# Nanobody mutations against a DUF3244 domain-containing protein

The target is a DUF3244 domain-containing protein from Muribaculaceae.

Target sequence: MKHFLCAIMMIFSLALFAKEKPINVEQSKEQQTIVDRSLGYSPYVTIDDNDVLRVYGEYSDNVTVVVFKNNNMVWSGYPSSTNNQCQEFTVTGLTKGINYTLYLNIDETTYIGNFVK

Starting nanobody, numbered sequentially rather than by an antibody scheme: DVQLVESGGGLVQPGGSLRLSCAASGRTLSDYTMGWFRQAPGKEREFIGAINQRNGYIMYALSEYGRFTISRDNSKNTLYLQMNSLRPEDTAVYYCAAVRPGSSASESGGYYWGQGTLVTVSS

Backbone model:
């Protein structure tokens, strides 16, 4: 019963954010080999058409984002907003059609993914 | 009004070690993300690693095999790159950079680069 309610809430959340696109992130391989903490899960991350990046999951005081274009840091920041489901980052300086690399730090863990604006 | 000056580069034999410094001046960078990059001849600039100055957490590029360590001394407003087990392919100009949180690199005052320091690994 509770698992169905959690799944339903996730479906509703996705429907409410229909313009959000997921970003597939993976834990850094260096941290995976150094620390035996394979939980099998990555955080759920999205970015919408207004360049609001959302990191879903358990709240942490230590969440940061760095965005790269190729090998150049183009944006870095902290959550601009937090609600019951996610921490939000209002990213600036992104150009449509460009591929970016996301570095997401949650506490001591680094996650890396790619997305196209 | 932020200036970054790298130092500590030079000629070193393979297997050797070198510590690079990045001295920041002009203002305190307590919330910036600061990082190390390198550019070998004929190659694009490569990310090495970065530290978030607010919380001290460090991220390293995936190509790093743990031979490089980033650290800092806030009392000297200085970022360090310790490089061990150096190889000829580590020959490059090494750069320090800083990005103001919440700003893009294209905004005035949002992104600063040092001039670089040359590291040559050769016998």
């Amino acid at each position: 019963m509770k698992h169905f309610l959690c799944a339903i809430m996730m479906i509703f959340s996705l429907a409410l954010f229909a313009k959000e696109k997921p970003i597939n992130v993976e834990q850094s391989k260096e941290q995976q080999t150094i620390v035996d903490r394979s939980l099998g899960y990555s955080p759920y991350v999205t970015i919408d058409d207004n360049d609001v990046l959302r990191v879903y999951g358990e709240y942490s005081d230590n969440v940061t984002v760095v965005v790269f274009k190729n090998n150049n840091m183009v944006w870095s920041g902290y959550p601009s907003s937090t609600n019951n489901q996610c921490q939000e980052f209002t990213v600036t300086g992104l150009t449509k059609g460009i591929n970016y690399t996301l570095y997401l730090n949650i506490d001591e863990t680094t996650y890396i993914g790619n997305f196209v604006k | 009004d932020v200036q970054l000056v790298e130092s500590g580069g030079g000629l070193v034999q393979p297997g050797g070690s070198l510590r690079l410094s990045c001295a920041a001046s002009g203002r305190t960078l307590s919330d910036y993300t600061m990082g190390w990059f390198r550019q070998a001849p004929g190659k694009e600039r490569e990310f090495i690693g970065a530290i978030n100055q607010r919380n001290g957490y460090i991220m390293y590029a995936l190509s790093e095999y743990g031979r490089f360590t980033i650290s800092r001394d806030n009392s000297k407003n200085t970022l360090y790159l310790q490089m061990n087990s150096l190889r000829p392919e580590d020959t490059a100009v090494y750069y320090c950079a800083a990005v103001r949180p919440g700003s893009s690199a294209s905004e005035s005052g949002g992104y600063y680069w040092g001039q670089g320091t040359l590291v040559t690994v050769s016998s």

All structures and binding outcomes here are computed predictions, and experiments might show something different.

## Round 1: Y57R

What happens when the nanobody's Tyr57, in CDR2, becomes arginine?

Prediction: The variant is expected to be a weaker binder than the starting design. Tyr57 rests against the target's Asn62, Asp107 and Glu108, whereas the arginine variant cannot be placed reliably on the target. A positive charge looks well matched to those acidic residues, but a flexible arginine may be a poor substitute for a broad, flat ring.

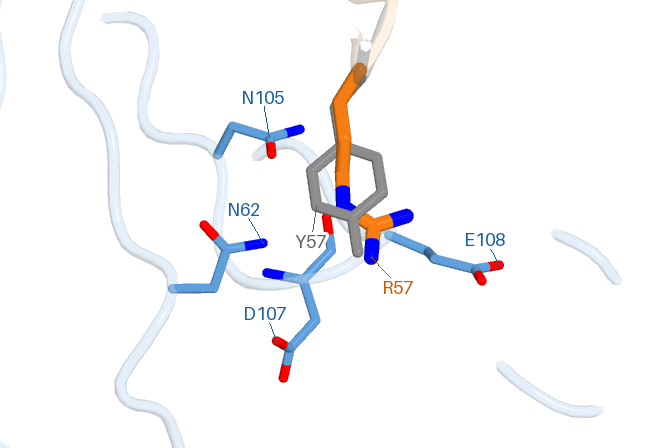
Y57R, with the old side chain in gray, the new one in orange, and target residues Asn62, Asn105, Asp107 and Glu108 in blue. The close-ups each come from a single predicted structure, whose polar contacts are dashed; the text follows the consensus of the predictions, so the two can differ.

## Round 2: R100L

How does the nanobody fare with leucine replacing Arg100 in CDR3?

Prediction: A weaker binder is expected, so Arg100 stays. The arginine only grazes the target's Ser76, yet with leucine the binding arrangement becomes uncertain. So little contact does not explain the result, though arginine may help maintain the shape of the loop.

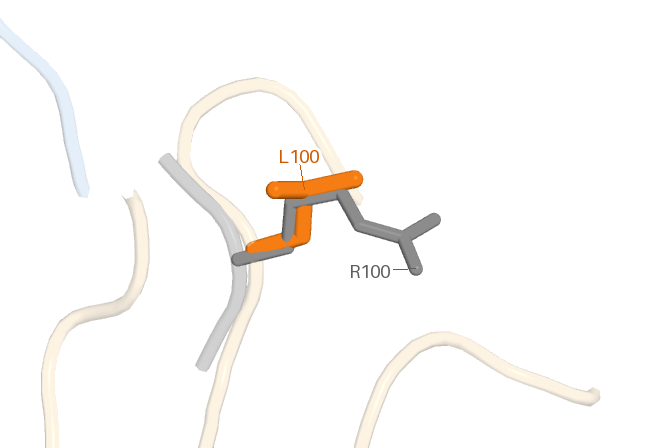
R100L, with no target residue near enough to be drawn.

## Round 3: S103F/S104Q/A105W

What if Ser103, Ser104 and Ala105 in CDR3 become phenylalanine, glutamine and tryptophan?

Prediction: Together these mutations are expected to make a weaker binder. Both serines lightly touch the target's Val74, Trp75 and Thr92, while Ala105 sits against Val74 and shares a backbone hydrogen bond with it. The variant has no dependable fit. Larger side chains may crowd this close approach to the target's strand, although no single mutation can be blamed.

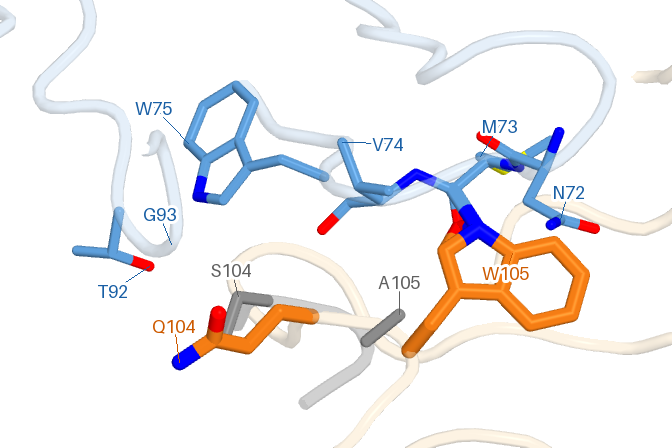
A105W and S104Q near target residues Met73, Val74, Trp75, Thr92 and Gly93.

## Round 4: Y57E

What does glutamate do in place of the nanobody's Tyr57?

Prediction: This design is expected to be a weaker binder. The tyrosine's contacts with the target's Asn62, Asp107 and Glu108 give way to an uncertain complex. Repulsion between acidic groups could contribute, but since arginine also fares poorly, loss of the aromatic ring is the likelier common cause.

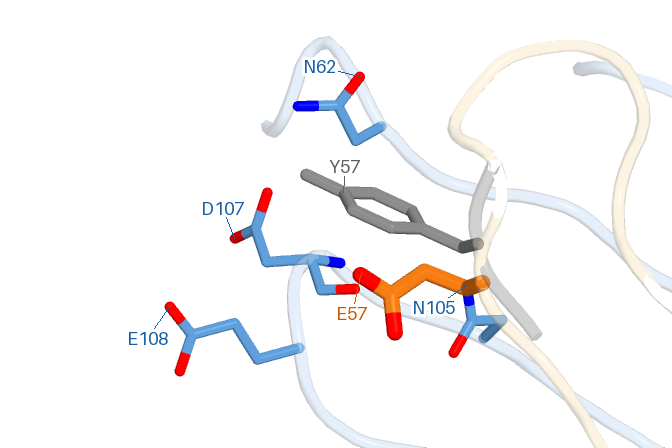
Y57E beside target residues Asn62, Asn105, Asp107 and Glu108.

## Round 5: E107R

What follows from reversing a charge in CDR3, with arginine replacing Glu107?

Prediction: The reversal is expected to yield a weaker binder. The nanobody's Glu107 makes only glancing contact with the target's Thr92, and the arginine variant has no clear placement. The contacts leave the cause unexplained.

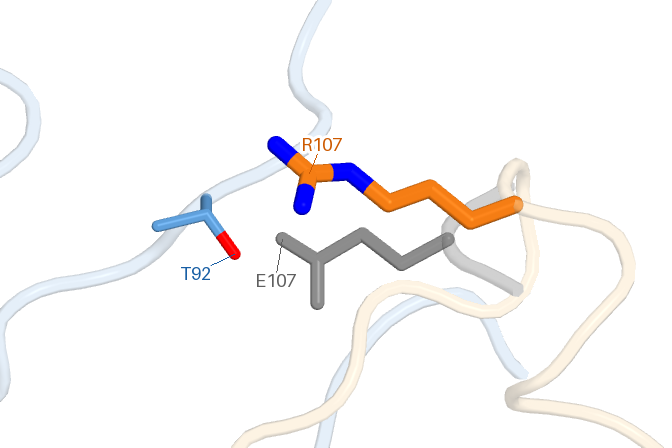
E107R beside the target's Thr92.

## Round 6: I58F

How does phenylalanine compare with Ile58 in CDR2?

Prediction: The variant is expected to be a comparable binder, and Ile58 is retained. Either side chain leaves this residue just brushing the target's Asn105 and Thr110. There seems to be room for a larger hydrophobic group here, but it finds no additional target surface to cover.

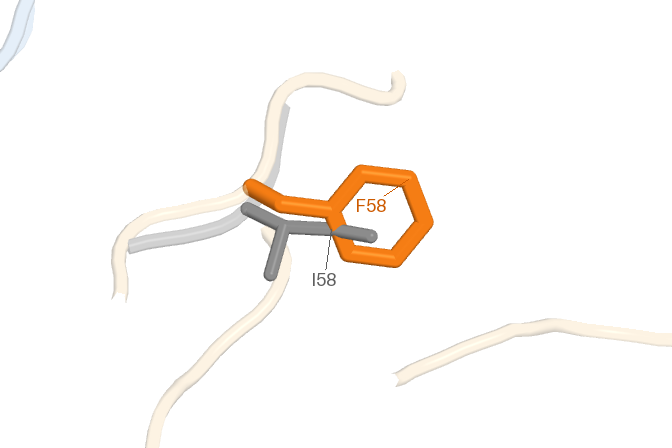
I58F, with no target residue close enough to appear.

## Round 7: R54F

What is the effect of exchanging Arg54 in CDR2 for phenylalanine?

Prediction: A weaker binder is the expected result. Arg54 lies against Tyr78 in a target loop, while the phenylalanine variant cannot be positioned with confidence. Arginine can lay its flat, charged tip over an aromatic ring while staying partly in water, which may suit this site better than a purely hydrophobic group.

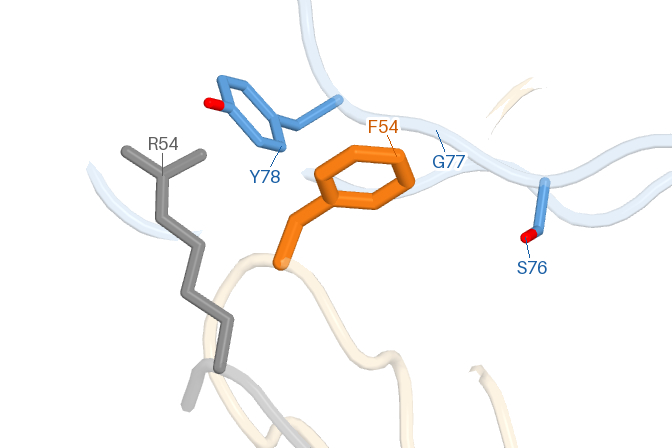
R54F near target residues Ser76, Gly77 and Tyr78.

## Round 8: R100Q

What if Arg100 in CDR3 becomes glutamine, which is polar but uncharged?

Prediction: The nanobody is expected to be a weaker binder. Arg100 has only marginal contact with the target's Ser76, and no trustworthy complex emerges with glutamine. With both a hydrophobic and a polar replacement faring poorly, arginine's charge or length may matter in a way the contacts do not reveal.

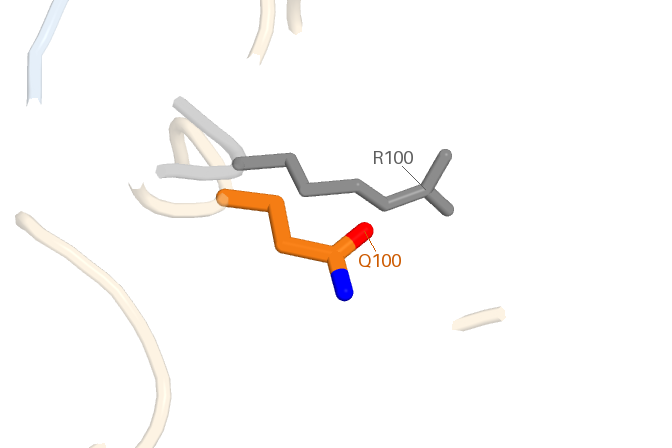
R100Q, with no target residue within drawing range.

## Round 9: M59R

How does the design respond to arginine in place of Met59 in CDR2?

Prediction: It is expected to become a weaker binder. Met59 nestles against Val66 and Tyr103 on the target's strands, and the arginine variant's position is unresolved. Burying a charge against this largely nonpolar patch is probably costly, and the longer side chain may also fit less well.

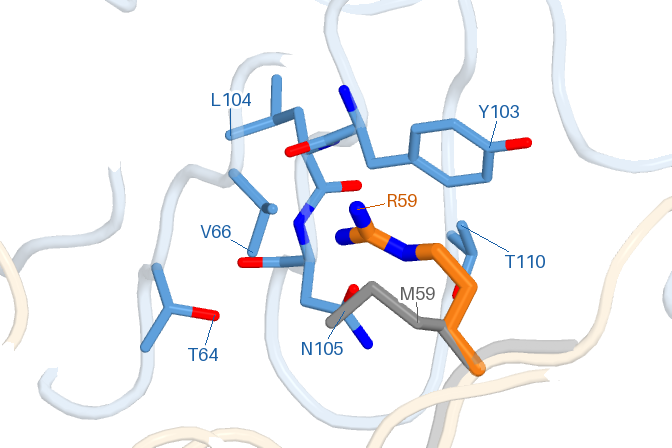
M59R laid onto the earlier design's pose, near target residues Thr64, Val66, Tyr103, Asn105 and Thr110.

## Round 10: S104T/E107L/Y111D

What happens when CDR3 takes threonine for Ser104, leucine for Glu107 and aspartate for Tyr111?

Prediction: The combination is expected to be a weaker binder. Ser104 and Glu107 scarcely reach the target, but Tyr111 presses on the target's Met73 and hydrogen-bonds to its backbone. The new contacts cannot be assigned reliably. Replacing that ring with a short, charged aspartate is a plausible cause, though this round does not isolate it.

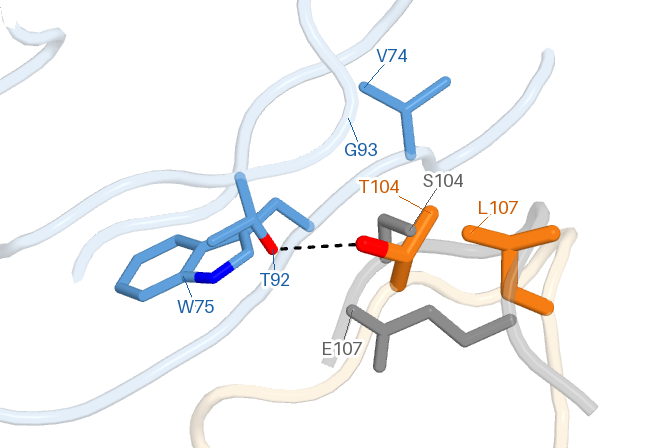
S104T and E107L near target residues Val74, Trp75, Thr92 and Gly93.

## Round 11: G102R

What comes of changing Gly102 in CDR3 to arginine?

Prediction: This mutation is expected to give a weaker binder. Gly102 hydrogen-bonds to the target's Ser76, backbone to backbone, and with arginine no convincing arrangement appears. Glycine takes little space and allows unusual backbone angles, either of which may let the loop lie against the target's strand.

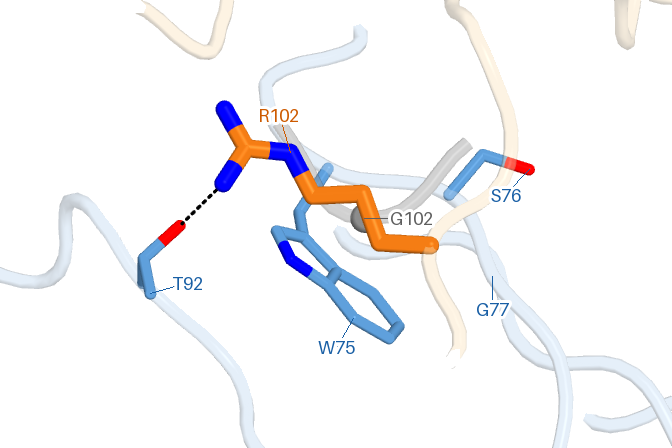
G102R near target residues Trp75, Ser76, Gly77 and Thr92.

## Round 12: G35D/Y57T/A105P

How do aspartate for Gly35 in CDR1, threonine for Tyr57 in CDR2 and proline for Ala105 in CDR3 act together?

Prediction: The expectation is a weaker binder. Beforehand, Gly35 skims the target's Met73, Tyr57 covers its Asn62, Asp107 and Glu108, and Ala105 pairs with the backbone of its Val74. Afterwards the complex is poorly defined. Aspartate adds charge near a nonpolar residue, threonine removes the ring, and proline has no backbone NH to donate, so any of them could contribute.

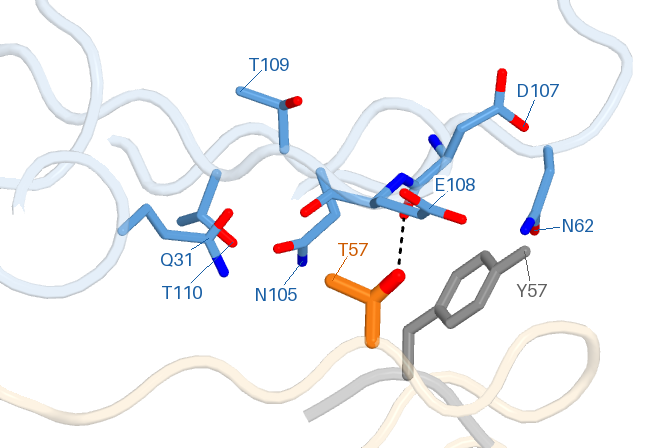
Y57T among target residues including Asn62, Asn105, Asp107, Glu108 and Thr110.

## Round 13: M59Y

What does tyrosine do in place of the nanobody's Met59?

Prediction: With tyrosine, the design is expected to be a weaker binder. Methionine fits against the target's Val66 and Tyr103, but the tyrosine variant has no well-supported placement. Taken with the arginine result, this suggests that the patch prefers a slender, nonpolar side chain.

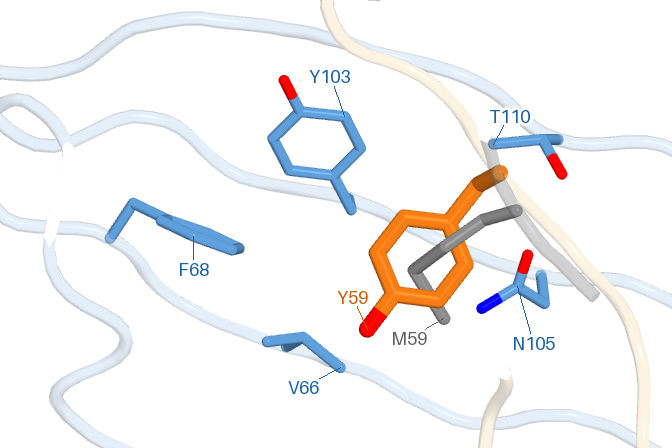
M59Y near target residues Val66, Phe68, Tyr103, Asn105 and Thr110.

## Round 14: M59V/S103W/E107N

What if Met59 in CDR2 becomes valine, while Ser103 and Glu107 in CDR3 become tryptophan and asparagine?

Prediction: This variant is expected to be a weaker binder. Of the original residues, only Met59 is firmly engaged, against the target's Val66 and Tyr103, and the variant's contacts are uncertain. Valine may be too short to reach that patch, or tryptophan too bulky beside the target's Trp75, but the mutations' effects cannot be separated.

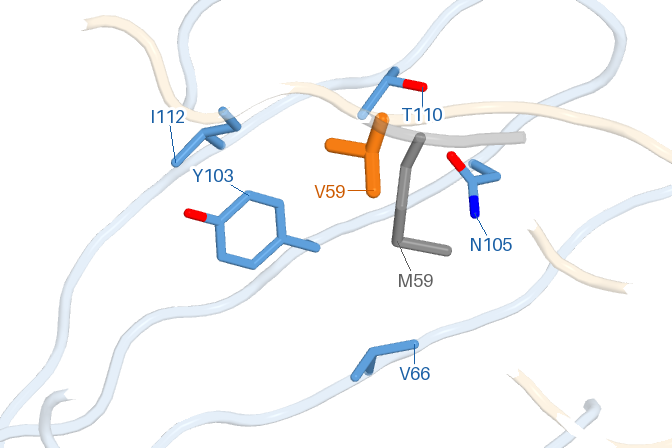
M59V near target residues Val66, Tyr103, Asn105, Thr110 and Ile112.

## Round 15: R54L/G102F/S103N

How does the nanobody fare with leucine for Arg54 in CDR2, plus phenylalanine for Gly102 and asparagine for Ser103 in CDR3?

Prediction: A weaker binder is expected, leaving the starting sequence as the best design so far. Arg54 leans on the target's Tyr78, Gly102 bonds to the backbone of its Ser76, and Ser103 lightly touches the same strand. No reliable complex results from the replacements. That agrees with the earlier single mutations at positions 54 and 102, without showing which change matters most.

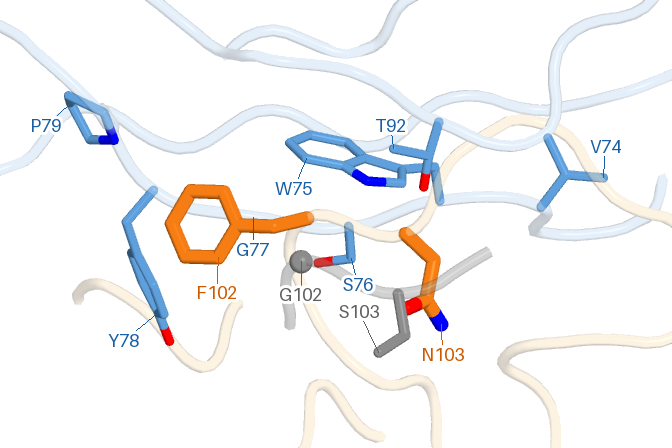
G102F and S103N laid onto the earlier design's pose, near target residues Val74 through Pro79 and Thr92.

## Round 16: V99L

What happens when Val99 in CDR3 becomes leucine?

Prediction: The variant is expected to be a much stronger binder, and it becomes the best design so far. Val99 lies against the target's Met73 and Ser76. Leucine keeps those contacts and also reaches Trp75 on the same strand. Its extra carbon probably fills space that valine leaves open, burying more hydrophobic surface. Elsewhere, the nanobody's framework residue Leu62 loses its contact with the target's Ser28, apparently at little cost.

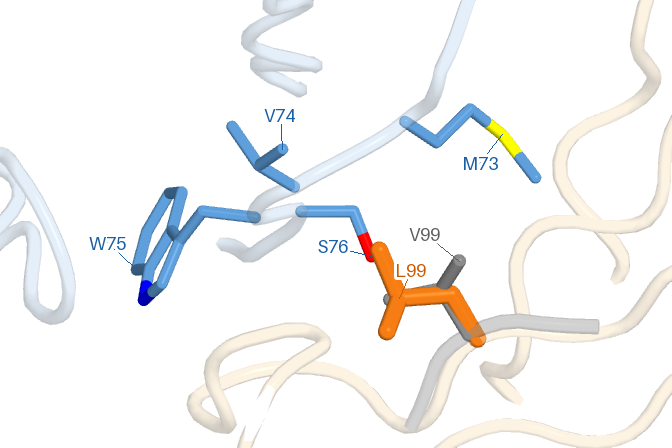
V99L beside target residues Met73, Val74, Trp75 and Ser76.

## Round 17: Q53W

With Leu99 in place, what is the effect of tryptophan for Gln53 in CDR2?

Prediction: A stronger binder is expected, and Q53W joins V99L in the best design so far. Neither glutamine nor tryptophan makes lasting contact with the target, so direct contacts do not explain the gain. The ring might steady the loop carrying Asn52 and Arg54, both of which meet the target's Tyr78.

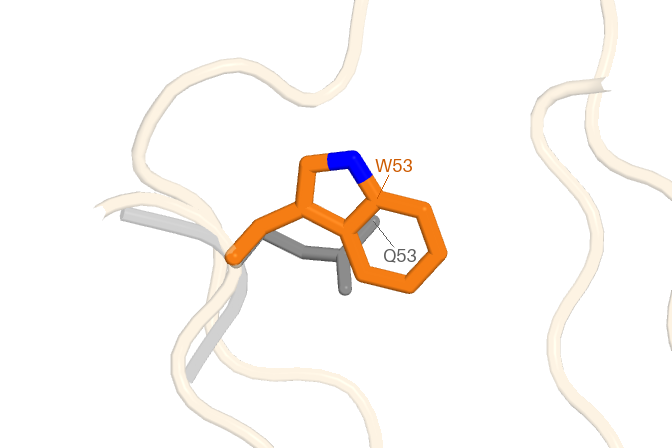
Q53W, with no target residue near enough to be shown.

## Round 18: P101E

What follows when Pro101 in CDR3 is replaced by glutamate?

Prediction: This is expected to be a weaker binder than the best design so far, so Pro101 stays. Proline rests on the target's Tyr78, and glutamate touches both Tyr78 and Gly77. The nanobody's Arg54 gains a hydrogen bond to Tyr78, but its Asp31 loses both a backbone hydrogen bond and packing with that residue. Proline's rigidity may keep the loops organized around Tyr78, a benefit the new contacts seem not to replace.

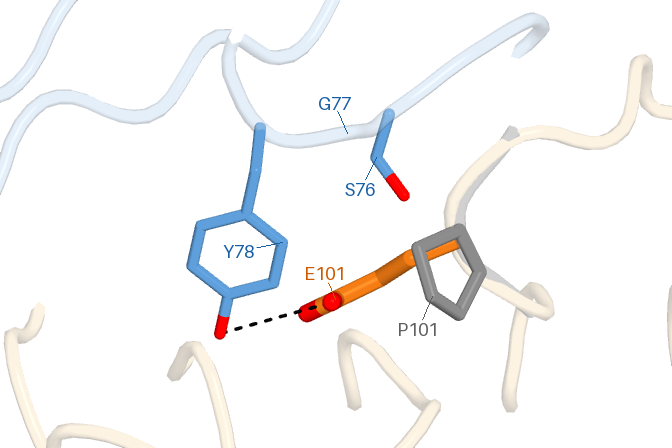
P101E beside target residues Ser76, Gly77 and Tyr78.

## Round 19: Y57F/I58T/S104P

What if Tyr57 and Ile58 in CDR2 become phenylalanine and threonine, and Ser104 in CDR3 becomes proline?

Prediction: The combination is expected to be a stronger binder than the best design so far, and all three mutations are kept. Phe57 preserves the packing against the target's Asn62, Asp107 and Glu108, suggesting that the ring matters more than the hydroxyl. By this stage the backbone of Ile58 hydrogen-bonds to the target's Asn105, and with threonine it bonds to Thr110 as well. Pro104 settles against the target's Thr92 and Gly93, which serine only brushes, and may stiffen CDR3.

Elsewhere, hydrogen bonds are lost between the nanobody's Leu62 backbone and the target's Tyr103, and between the nanobody's Tyr111 and the target's Met73 backbone. The net gain cannot be assigned to any one mutation.

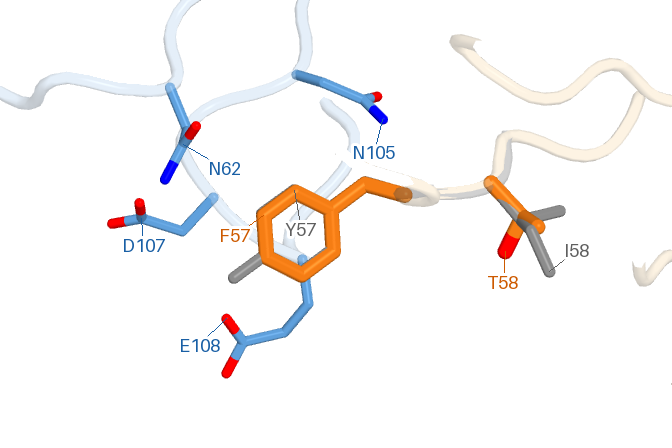
Y57F and I58T near target residues Asn62, Asn105, Asp107 and Glu108.

## The best design: Q53W/Y57F/I58T/V99L/S104P

The best design overall has a confidently modelled interface and is expected to be a much stronger binder than the starting nanobody.

Final sequence: DVQLVESGGGLVQPGGSLRLSCAASGRTLSDYTMGWFRQAPGKEREFIGAINWRNGFTMYALSEYGRFTISRDNSKNTLYLQMNSLRPEDTAVYYCAALRPGSPASESGGYYWGQGTLVTVSS

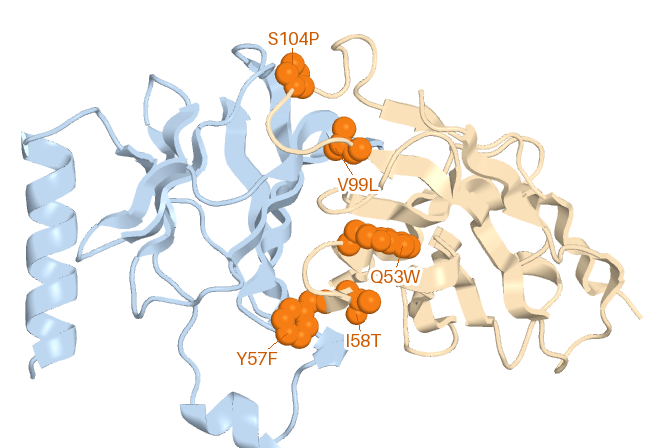
The whole final complex, with the target in pale blue, the nanobody in pale orange and the side chains that differ from the start as orange spheres.

## What does this target want from a binder?

The predictions favor a CDR3 that fits closely along the target's strand from Met73 to Ser76. Leucine at nanobody position 99 gives the clearest gain, extending the hydrophobic contact to the target's Trp75. Small residues, Gly102 and Ala105, supply backbone hydrogen bonds, while Tyr111 and the framework's Phe37 cover the target's Met73. The target's Tyr78 is surrounded by the nanobody's Asp31, Asn52, Arg54 and Pro101, with arginine and proline preferred over the replacements tried.

In CDR2, the predictions favor an aromatic ring at position 57 and a flexible, nonpolar methionine at 59, against the target's Val66 and Tyr103. The framework's Phe47 extends that packing to the target's Phe68. Trp53 helps without steady target contact, while Thr58 and Pro104 are supported only in combination with Phe57.

The predictions disfavor either charge at nanobody position 57, arginine or tyrosine at 59, and a large side chain at 102. Bulky residues at 103 and 105 also look risky, though they appear only in combinations. Light contact does not make a position free to change, since each single replacement tried for the nanobody's Arg100 or Glu107 is expected to weaken binding.